# Shaping a minibinder for a bacterial response regulator

The binder covers a surface made of two helices and a neighbouring loop, where nonpolar side chains lie among serines and charged residues. This surface belongs to the target, a response regulator transcription factor from Pseudomonadota.

Target sequence, possibly a single domain: MTCLICVVDDDASFRSAITSLLHSIGYTVAAFGSAEEFLDSGRVADTACLISDVQMSGMNGFELQTRLRENGQQLPIIFVAASPGEKAREQAVRSGALAFLGKPFSEDKLMSLLDQVDRDLRSG

Starting minibinder, 72 residues: SSPYAPLADRAVAELIGGYDVRHIDFLLWYLETLADQRAAERGAPLTYEEVRAIAREVLEEYDRKLRARRAQ

Predicted starting complex, target first:
């Protein structure tokens, strides 16, 4: 069985690139252009890891995390952001996210984090 | 979409034969995003020659990482 990775980012180029990479290494992927689309998708409960942009119009990535927690969902989240400031990095650390990655990030870094997710799922 | 996407495509097409790379779509996104970032930091657009130089650096780094993994 493959893990479902969900991606939330309003950048279509990023969604396409990340989906292609994740498929090639064996994950199932669902990508969404907004936090609201993800929340309404019916895929939240099946998500093994969420990769979410922080800097989105409408509901941003930190607000999405808060909404998931209010609904009892505590899934691993990797936050991504272009030109992240120190305050956003500090907020991500306090939030308990799995990681905070500045765009662009290497495929090595992403694969390393997802290997951790896979190990955690197998131990649970 | 990035104004550097076509320049990144061109640079990679000219250079890729010298490197062992996988996941080309992700590499192209990485490169165009990095180019956007550097243009923004300096306040001026990049030339093709500058994009090509960045592409070479990225491809060289990727190749070094692959060689390191094979050597363990």
């Amino acid at each position: 069985m493959t893990c479902l990775i969900c991606v939330v980012d309003d950048d279509a180029s990023f969604r396409s690139a990340i989906t292609s990479l994740l498929h090639s290494i064996g994950y199932t992927v669902a990508a969404f252009g907004s936090a609201e689309e993800f929340l309404d998708s019916g895929r939240v409960a099946d998500t093994a890891c969420l990769i979410s942009d922080v800097q989105m119009s409408g509901m941003n990535g930190f607000e999405l995390q808060t909404r998931l927690r209010e609904n009892g969902q505590q899934l691993p989240i990797i936050f991504v952001a272009a030109s992240p400031g120190e305050k956003a990095r500090e907020q991500a650390v306090r939030s308990g996210a799995l990681a905070f990655l500045g765009k662009p990030f290497s495929e090595d870094k992403l694969m390393s984090l997802l290997d951790q997710v896979d190990r955690d799922l197998r131990s649970g | 979409s990035s104004p550097y996407a076509p320049l990144a495509d061109r640079a990679v097409a000219e250079l890729i034969g010298g490197y062992d790379v996988r996941h080309i779509d992700f590499l192209l996104w990485y490169l165009e995003t990095l180019a956007d970032q550097r243009a923004a930091e300096r306040g001026a657009p990049l030339t093709y020659e500058e994009v090509r130089a960045i592409a070479r650096e990225v491809l060289e780094e990727y190749d070094r990482k692959l060689r390191a993994r094979r050597a363990q």

All structures and binding effects here are computed predictions, so experiments might show something different.

## Variant 1: H23M and T33E

Judge the H23M, T33E variant: does predicted binding drop from the starting design?

Result: Yes, it drops. In the binder's loop, Met23 still touches target Leu21 but gives up histidine's hydrogen bonds to target Ser24 and Glu107. On binder helix 2, Glu33 brings a negative charge near target Asp11. Either change could be responsible, and the starting design remains the current lead.

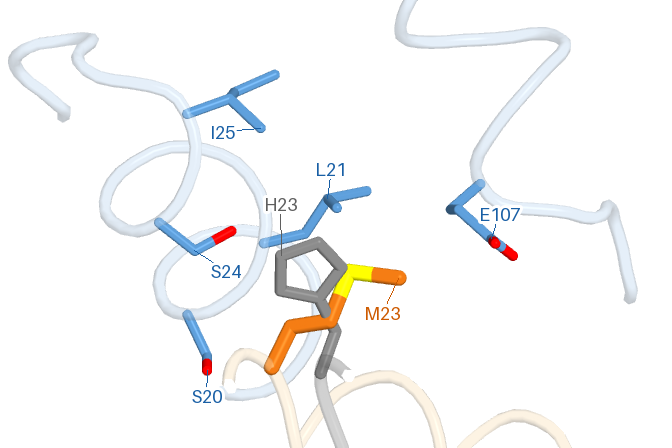
H23M is shown with the old side chain in gray, the new one in orange, and target residues including Leu21, Ser24 and Glu107 in blue. These views use one predicted model apiece and draw its polar contacts as dashes; the text goes by what most predictions agree on, which may be fewer bonds.

## Variant 2: H23N

Does predicted binding rise after H23N?

Result: Yes, it rises. Binder Asn23 keeps the contacts with target Leu21 and Ser24, and trades a hydrogen bond to Glu107 for bonds to the backbone and side chain of target Ser20. Binder Arg22 now forms a salt bridge with target Glu107 and touches Met111. The compact amide appears well matched to the serines, and this variant becomes the current lead.

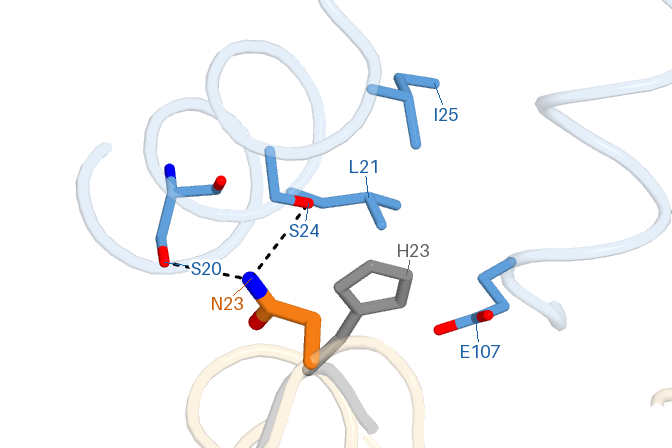
H23N appears beside target Ser20, Leu21, Ser24 and Glu107.

## Variant 3: R22W and Y30I

Does the R22W, Y30I variant lose or gain predicted affinity relative to the current lead?

Result: It loses predicted affinity. In the binder's loop, Trp22 rests against target Ile25, Glu107 and Met111 but cannot form arginine's salt bridge. On binder helix 2, Ile30 reaches only target Pro104, whereas tyrosine also meets Phe105 and Ser106. Both losses may matter, and neither substitution is kept.

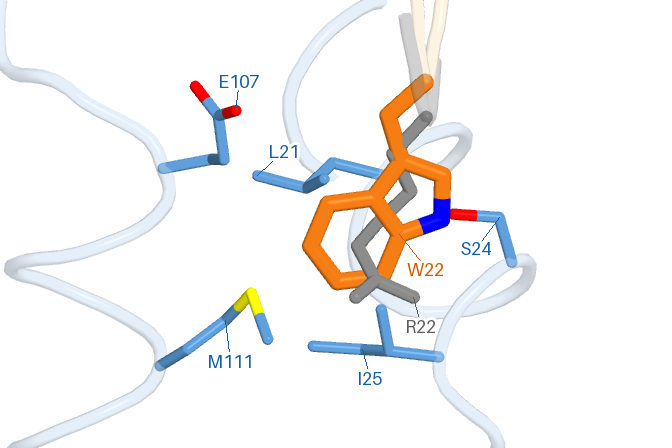
R22W is drawn with target Ile25, Glu107 and Met111.

## Variant 4: R22K and Q37G

With R22K and Q37G, is modelled binding increased, decreased or unchanged?

Result: Decreased. Binder Lys22 keeps the positive charge yet loses hold of target Glu107 and Met111. Gly37, on binder helix 2, has no side chain to replace glutamine's hydrogen bond to the backbone of target Lys103. The effects cannot be separated, and the current lead stands.

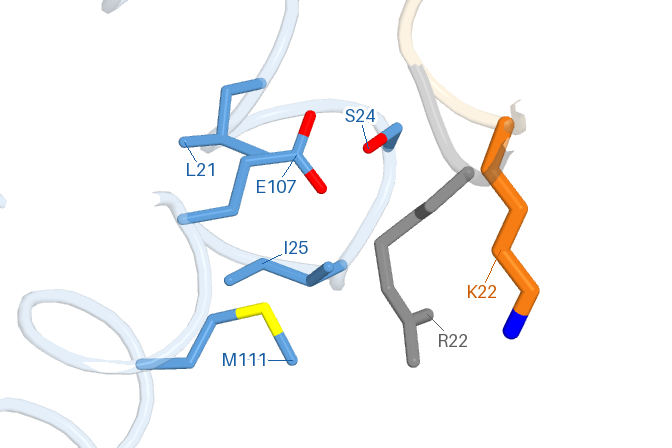
R22K is shown near target Ile25, Glu107 and Met111.

## Variant 5: F26W and E32T

A quick check on F26W with E32T: predicted gain, loss or wash?

Result: Gain. On binder helix 2, Trp26 retains target Ala17, Ile18, Leu21 and Phe105 and reaches Phe14 instead of Glu107. Binder Thr32 gives up glutamate's hydrogen bond to target Ser13. Wider coverage of the nonpolar patch may outweigh that loss, though neither substitution is tested alone. Both join the current lead.

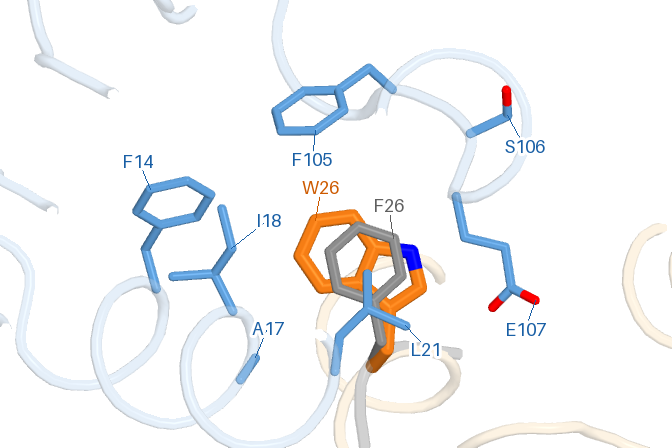
F26W appears among target Phe14, Ala17, Ile18, Leu21 and Phe105.

## Variant 6: R22Q and Q37M

Judge the R22Q, Q37M variant: does computed binding drop?

Result: Yes, it drops sharply. Neutral Gln22 in the binder loses the salt bridge to target Glu107 and the packing against Ile25 and Met111. The side chain of binder Met37 cannot donate a hydrogen bond to the target's Lys103 backbone and only grazes that loop. Losing both polar links probably contributes, and the pair is discarded.

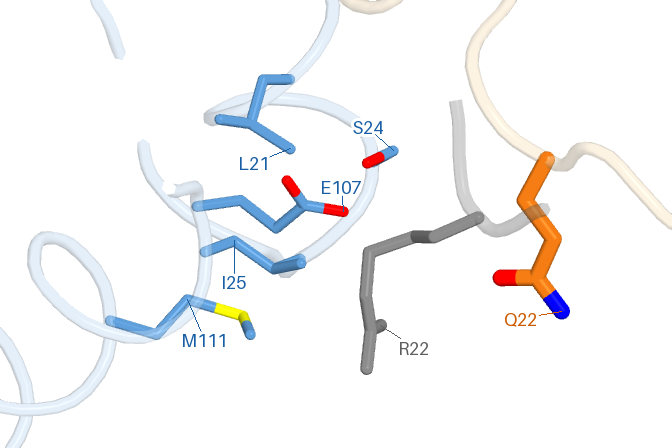
R22Q is drawn beside target Ile25, Glu107 and Met111.

## Variant 7: R22K and L34V

Does predicted binding rise after R22K and L34V?

Result: No, it falls steeply. Binder Lys22 again finds no lasting partner, suggesting that charge alone cannot replace arginine's reach and flat end group. On binder helix 2, the shorter Val34 only brushes target Pro104, against which leucine packs. Either may contribute, and the current lead is unchanged.

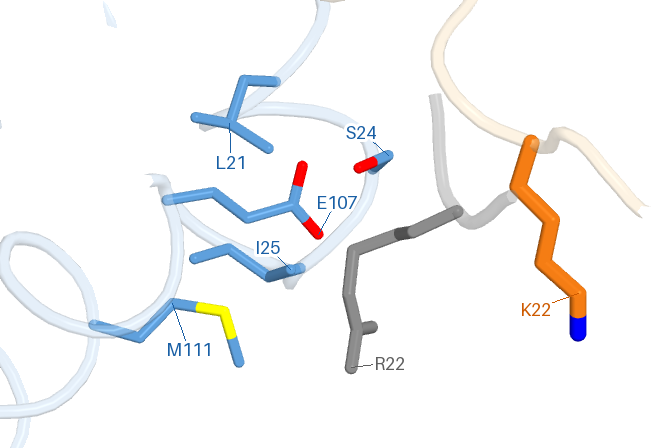
R22K appears with target Ile25, Glu107 and Met111.

## Variant 8: W26E and Y30F

Is the W26E, Y30F variant expected to lose or gain affinity?

Result: It is expected to lose a great deal, and is set aside. No reliable bound arrangement emerges, so its contacts are unknown. Binder Glu26 would put a charge into the target's nonpolar patch, a likely penalty, but removing the hydroxyl of binder Tyr30 may also matter.

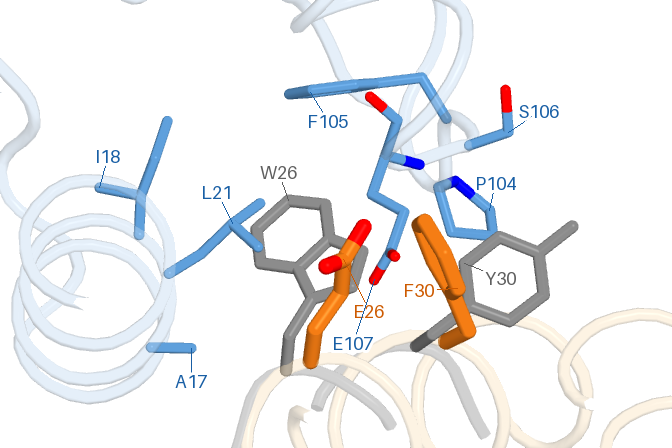
W26E and Y30F are overlaid on the earlier design's pose, near target Ala17, Leu21, Pro104 and Phe105.

## Variant 9: R22S and W26Y

How would you classify predicted binding after R22S and W26Y: increased, decreased or unchanged?

Result: Decreased. Binder Ser22 hydrogen-bonds to target Glu107 but lacks arginine's salt bridge and packing. Binder Tyr26 bonds to the backbone of target Phe105 but no longer reaches Phe14. The new hydrogen bonds apparently do not repay the losses, so the current lead stays.

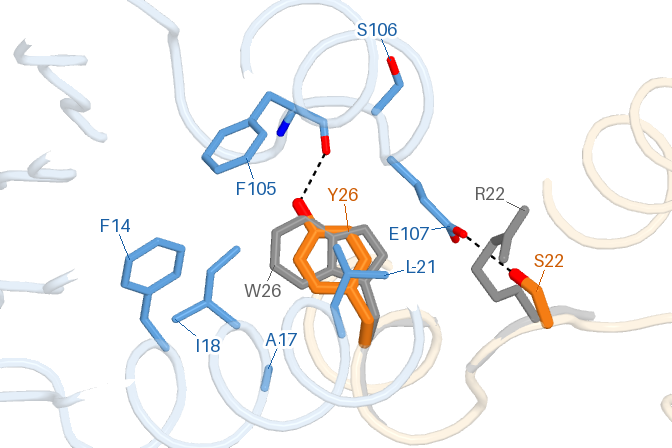
W26Y and R22S are shown with target Phe14, Leu21, Phe105 and Glu107.

## Variant 10: N23L

Is N23L a predicted gain, loss or wash?

Result: A large loss, so it is not kept. Binder Leu23 is close to asparagine in size, but its side chain cannot hydrogen-bond to target Ser20 or Ser24. Binder Arg22 also lets go of target Glu107 and Met111, suggesting that Asn23 helps position its neighbour.

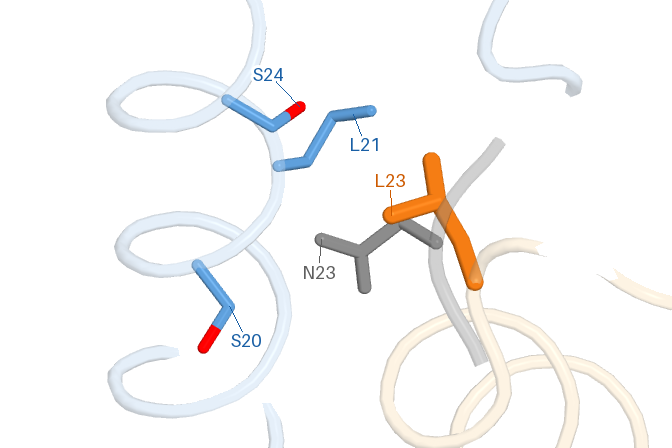
N23L is drawn against target Ser20, Leu21 and Ser24.

## Variant 11: P3R and Y30H

Judge the P3R, Y30H variant: does modelled binding drop?

Result: No, it climbs. Position 3, in a loop near the binder's N-terminus, makes no stable target contact before or after. Binder His30 keeps target Pro104 but loses Phe105, while binder Trp26 picks up target Glu107. These contacts do not readily explain the gain. Both substitutions enter the current lead.

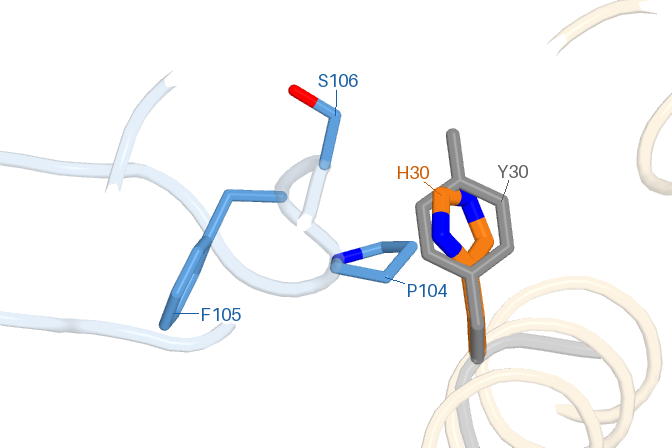
Y30H appears beside target Pro104, Phe105 and Ser106.

## Variant 12: I16P

Does computed binding rise after I16P?

Result: No, it falls. Position 16 lies in binder helix 1, and neither side chain engages the target. Proline lacks the backbone NH that a helix uses for hydrogen bonding, so it may disturb the fold. The current lead keeps isoleucine.

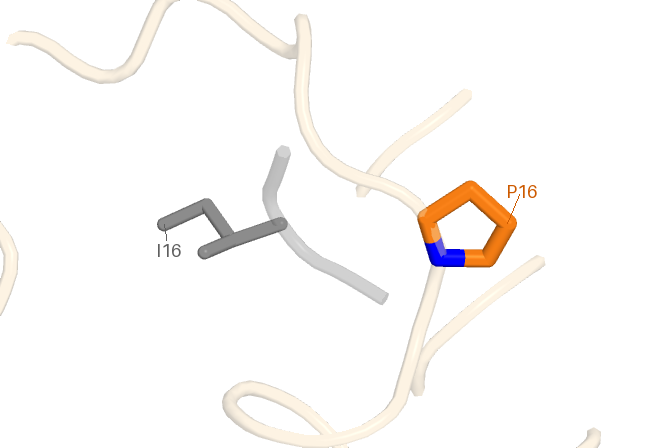
I16P is shown with the old binder laid onto the new pose and no target residue close enough to draw.

## Variant 13: N23V

Does the N23V variant lose or gain predicted affinity against the current lead?

Result: It loses predicted affinity heavily and is dropped. The binder cannot be placed on the target with confidence. Valine's branched, nonpolar side chain could not supply asparagine's hydrogen bonds to target Ser20 and Ser24, which is a plausible cause.

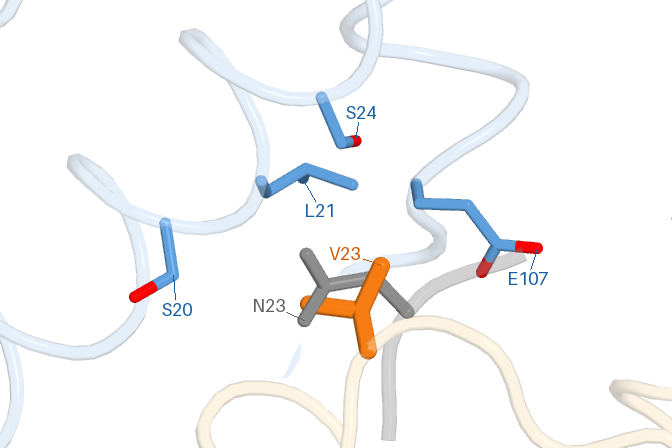
N23V is drawn with target Ser20, Leu21, Ser24 and Glu107.

## Variant 14: D25H

Does D25H leave predicted binding increased, decreased or unchanged?

Result: Essentially unchanged. On binder helix 2, Asp25 touches and hydrogen-bonds to target Ser20. Histidine bonds to target Ser16 instead and lies against Ser16, Ala17 and Ser20. The exchange seems about even, and the current lead retains aspartate.

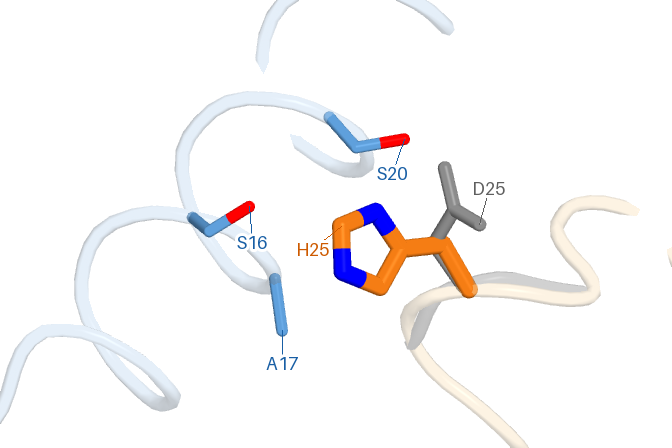
D25H appears near target Ser16, Ala17 and Ser20.

## Variant 15: I16P and L66A

A quick check on I16P with L66A: computed gain, loss or wash?

Result: Loss. Neither position, in binder helices 1 and 3 respectively, holds a target contact before or after, so the interface offers no explanation. A helical proline and a shortened leucine may weaken the binder's own structure. Neither is carried forward.

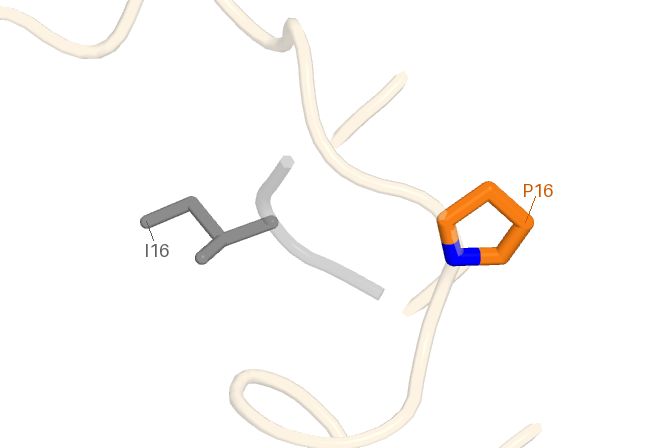
I16P is viewed with the old binder superimposed on the new pose and no target residue within drawing range.

## Variant 16: R22H and W26F

Judge the R22H, W26F variant: does predicted binding drop?

Result: No, it climbs. Binder His22 gives up the salt bridge but still packs against target Ile25, Glu107 and Met111, and adds a hydrogen bond to Ser24. Binder Phe26 keeps tryptophan's contacts except target Phe14. Meanwhile, binder Trp29 and His30 gain contact with target Phe105, the histidine bonding to its backbone. The smaller ring at position 26 may let these neighbours settle closer, but only the pair can be credited. This variant becomes the current lead.

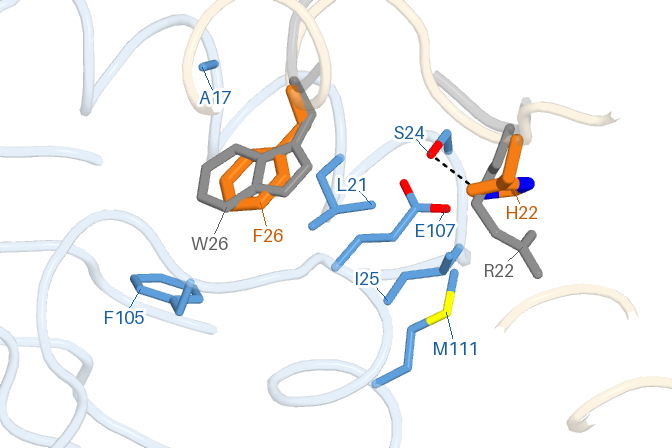
W26F and R22H are drawn among target Leu21, Ser24, Ile25, Phe105, Glu107 and Met111.

## Variant 17: E61Q

Does modelled binding rise after E61Q?

Result: No, it falls. On binder helix 3, either side chain at position 61 only skims target Ser106. However, binder Arg69 loses its salt bridge to target Asp108 and its hydrogen bond to Ser112, so the effect may be indirect. The current lead keeps glutamate.

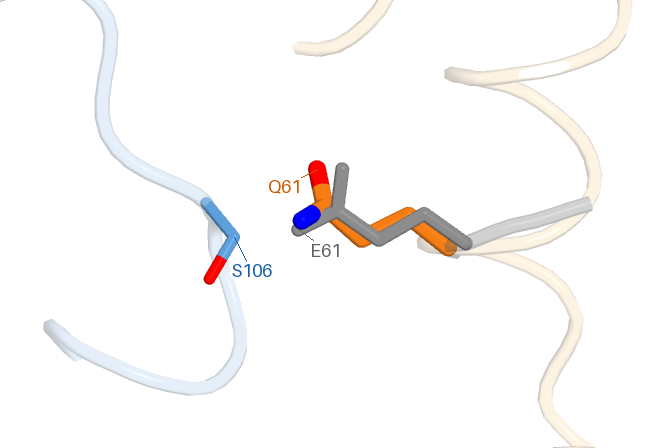
E61Q is shown beside target Ser106.

## Variant 18: N23E and L34F

Is the N23E, L34F variant predicted to lose or gain affinity?

Result: It is predicted to lose substantially, and no dependable pose is found. Binder Glu23 is longer than asparagine and might be repelled by target Glu107, while binder Phe34 might crowd target Pro104. Both explanations are tentative, and the current lead stands.

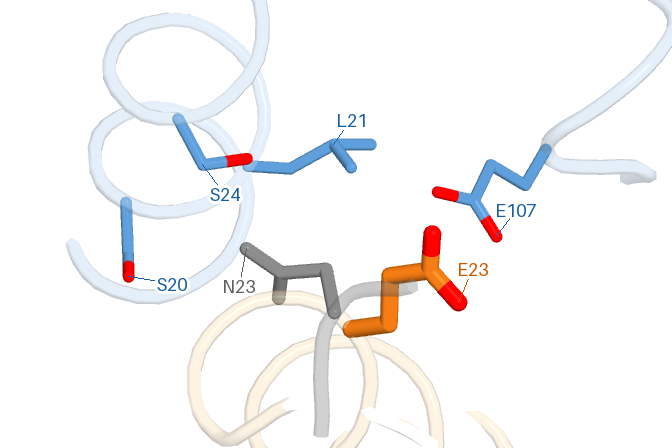
N23E appears with target Ser20, Leu21, Ser24 and Glu107.

## The final design

Variant 16 is the best overall, with a confidently modelled interface and far better predicted binding than the start. It carries P3R, R22H, H23N, Y30H and E32T, with position 26 back to phenylalanine.

Final sequence: SSRYAPLADRAVAELIGGYDVHNIDFLLWHLTTLADQRAAERGAPLTYEEVRAIAREVLEEYDRKLRARRAQ

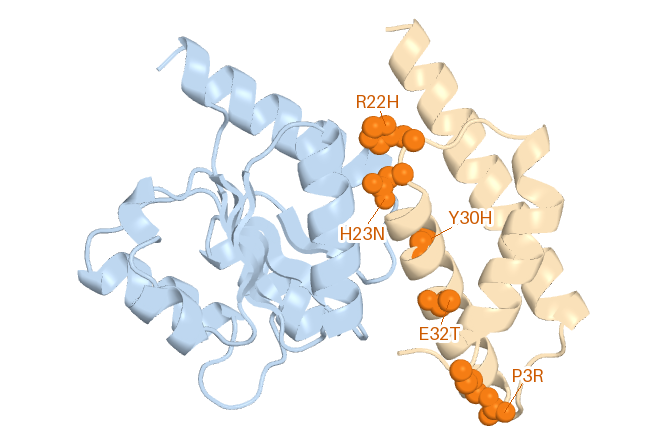
The whole final complex shows the target in pale blue and the binder in pale orange, with side chains that differ from the start as orange spheres.

## What this target wants from a binder

The predictions favor an aromatic centre: phenylalanine or tryptophan at binder position 26 against target Ala17, Ile18, Leu21 and Phe105, with binder Trp29 spanning target Phe14 and the loop around Pro104. Binder Thr33 and Leu34 pack on that loop, while binder His30 and Gln37 hydrogen-bond to its backbone.

The clearest preference is for asparagine at binder position 23, bonding to target Ser20 and Ser24. At binder position 22, the favored designs carry histidine or arginine, each combining packing with a polar link, although this position always changes alongside another. Binder Arg69 complements the acidic target residues Asp108 and Asp115, and binder position 25 accepts aspartate or histidine.

Within the binder, the predictions argue against nonpolar side chains at position 23, proline at 16 and glutamine at 61. Glutamate at 23, 26 or 33 and lysine at 22 also look unfavorable, though that evidence comes only from paired substitutions.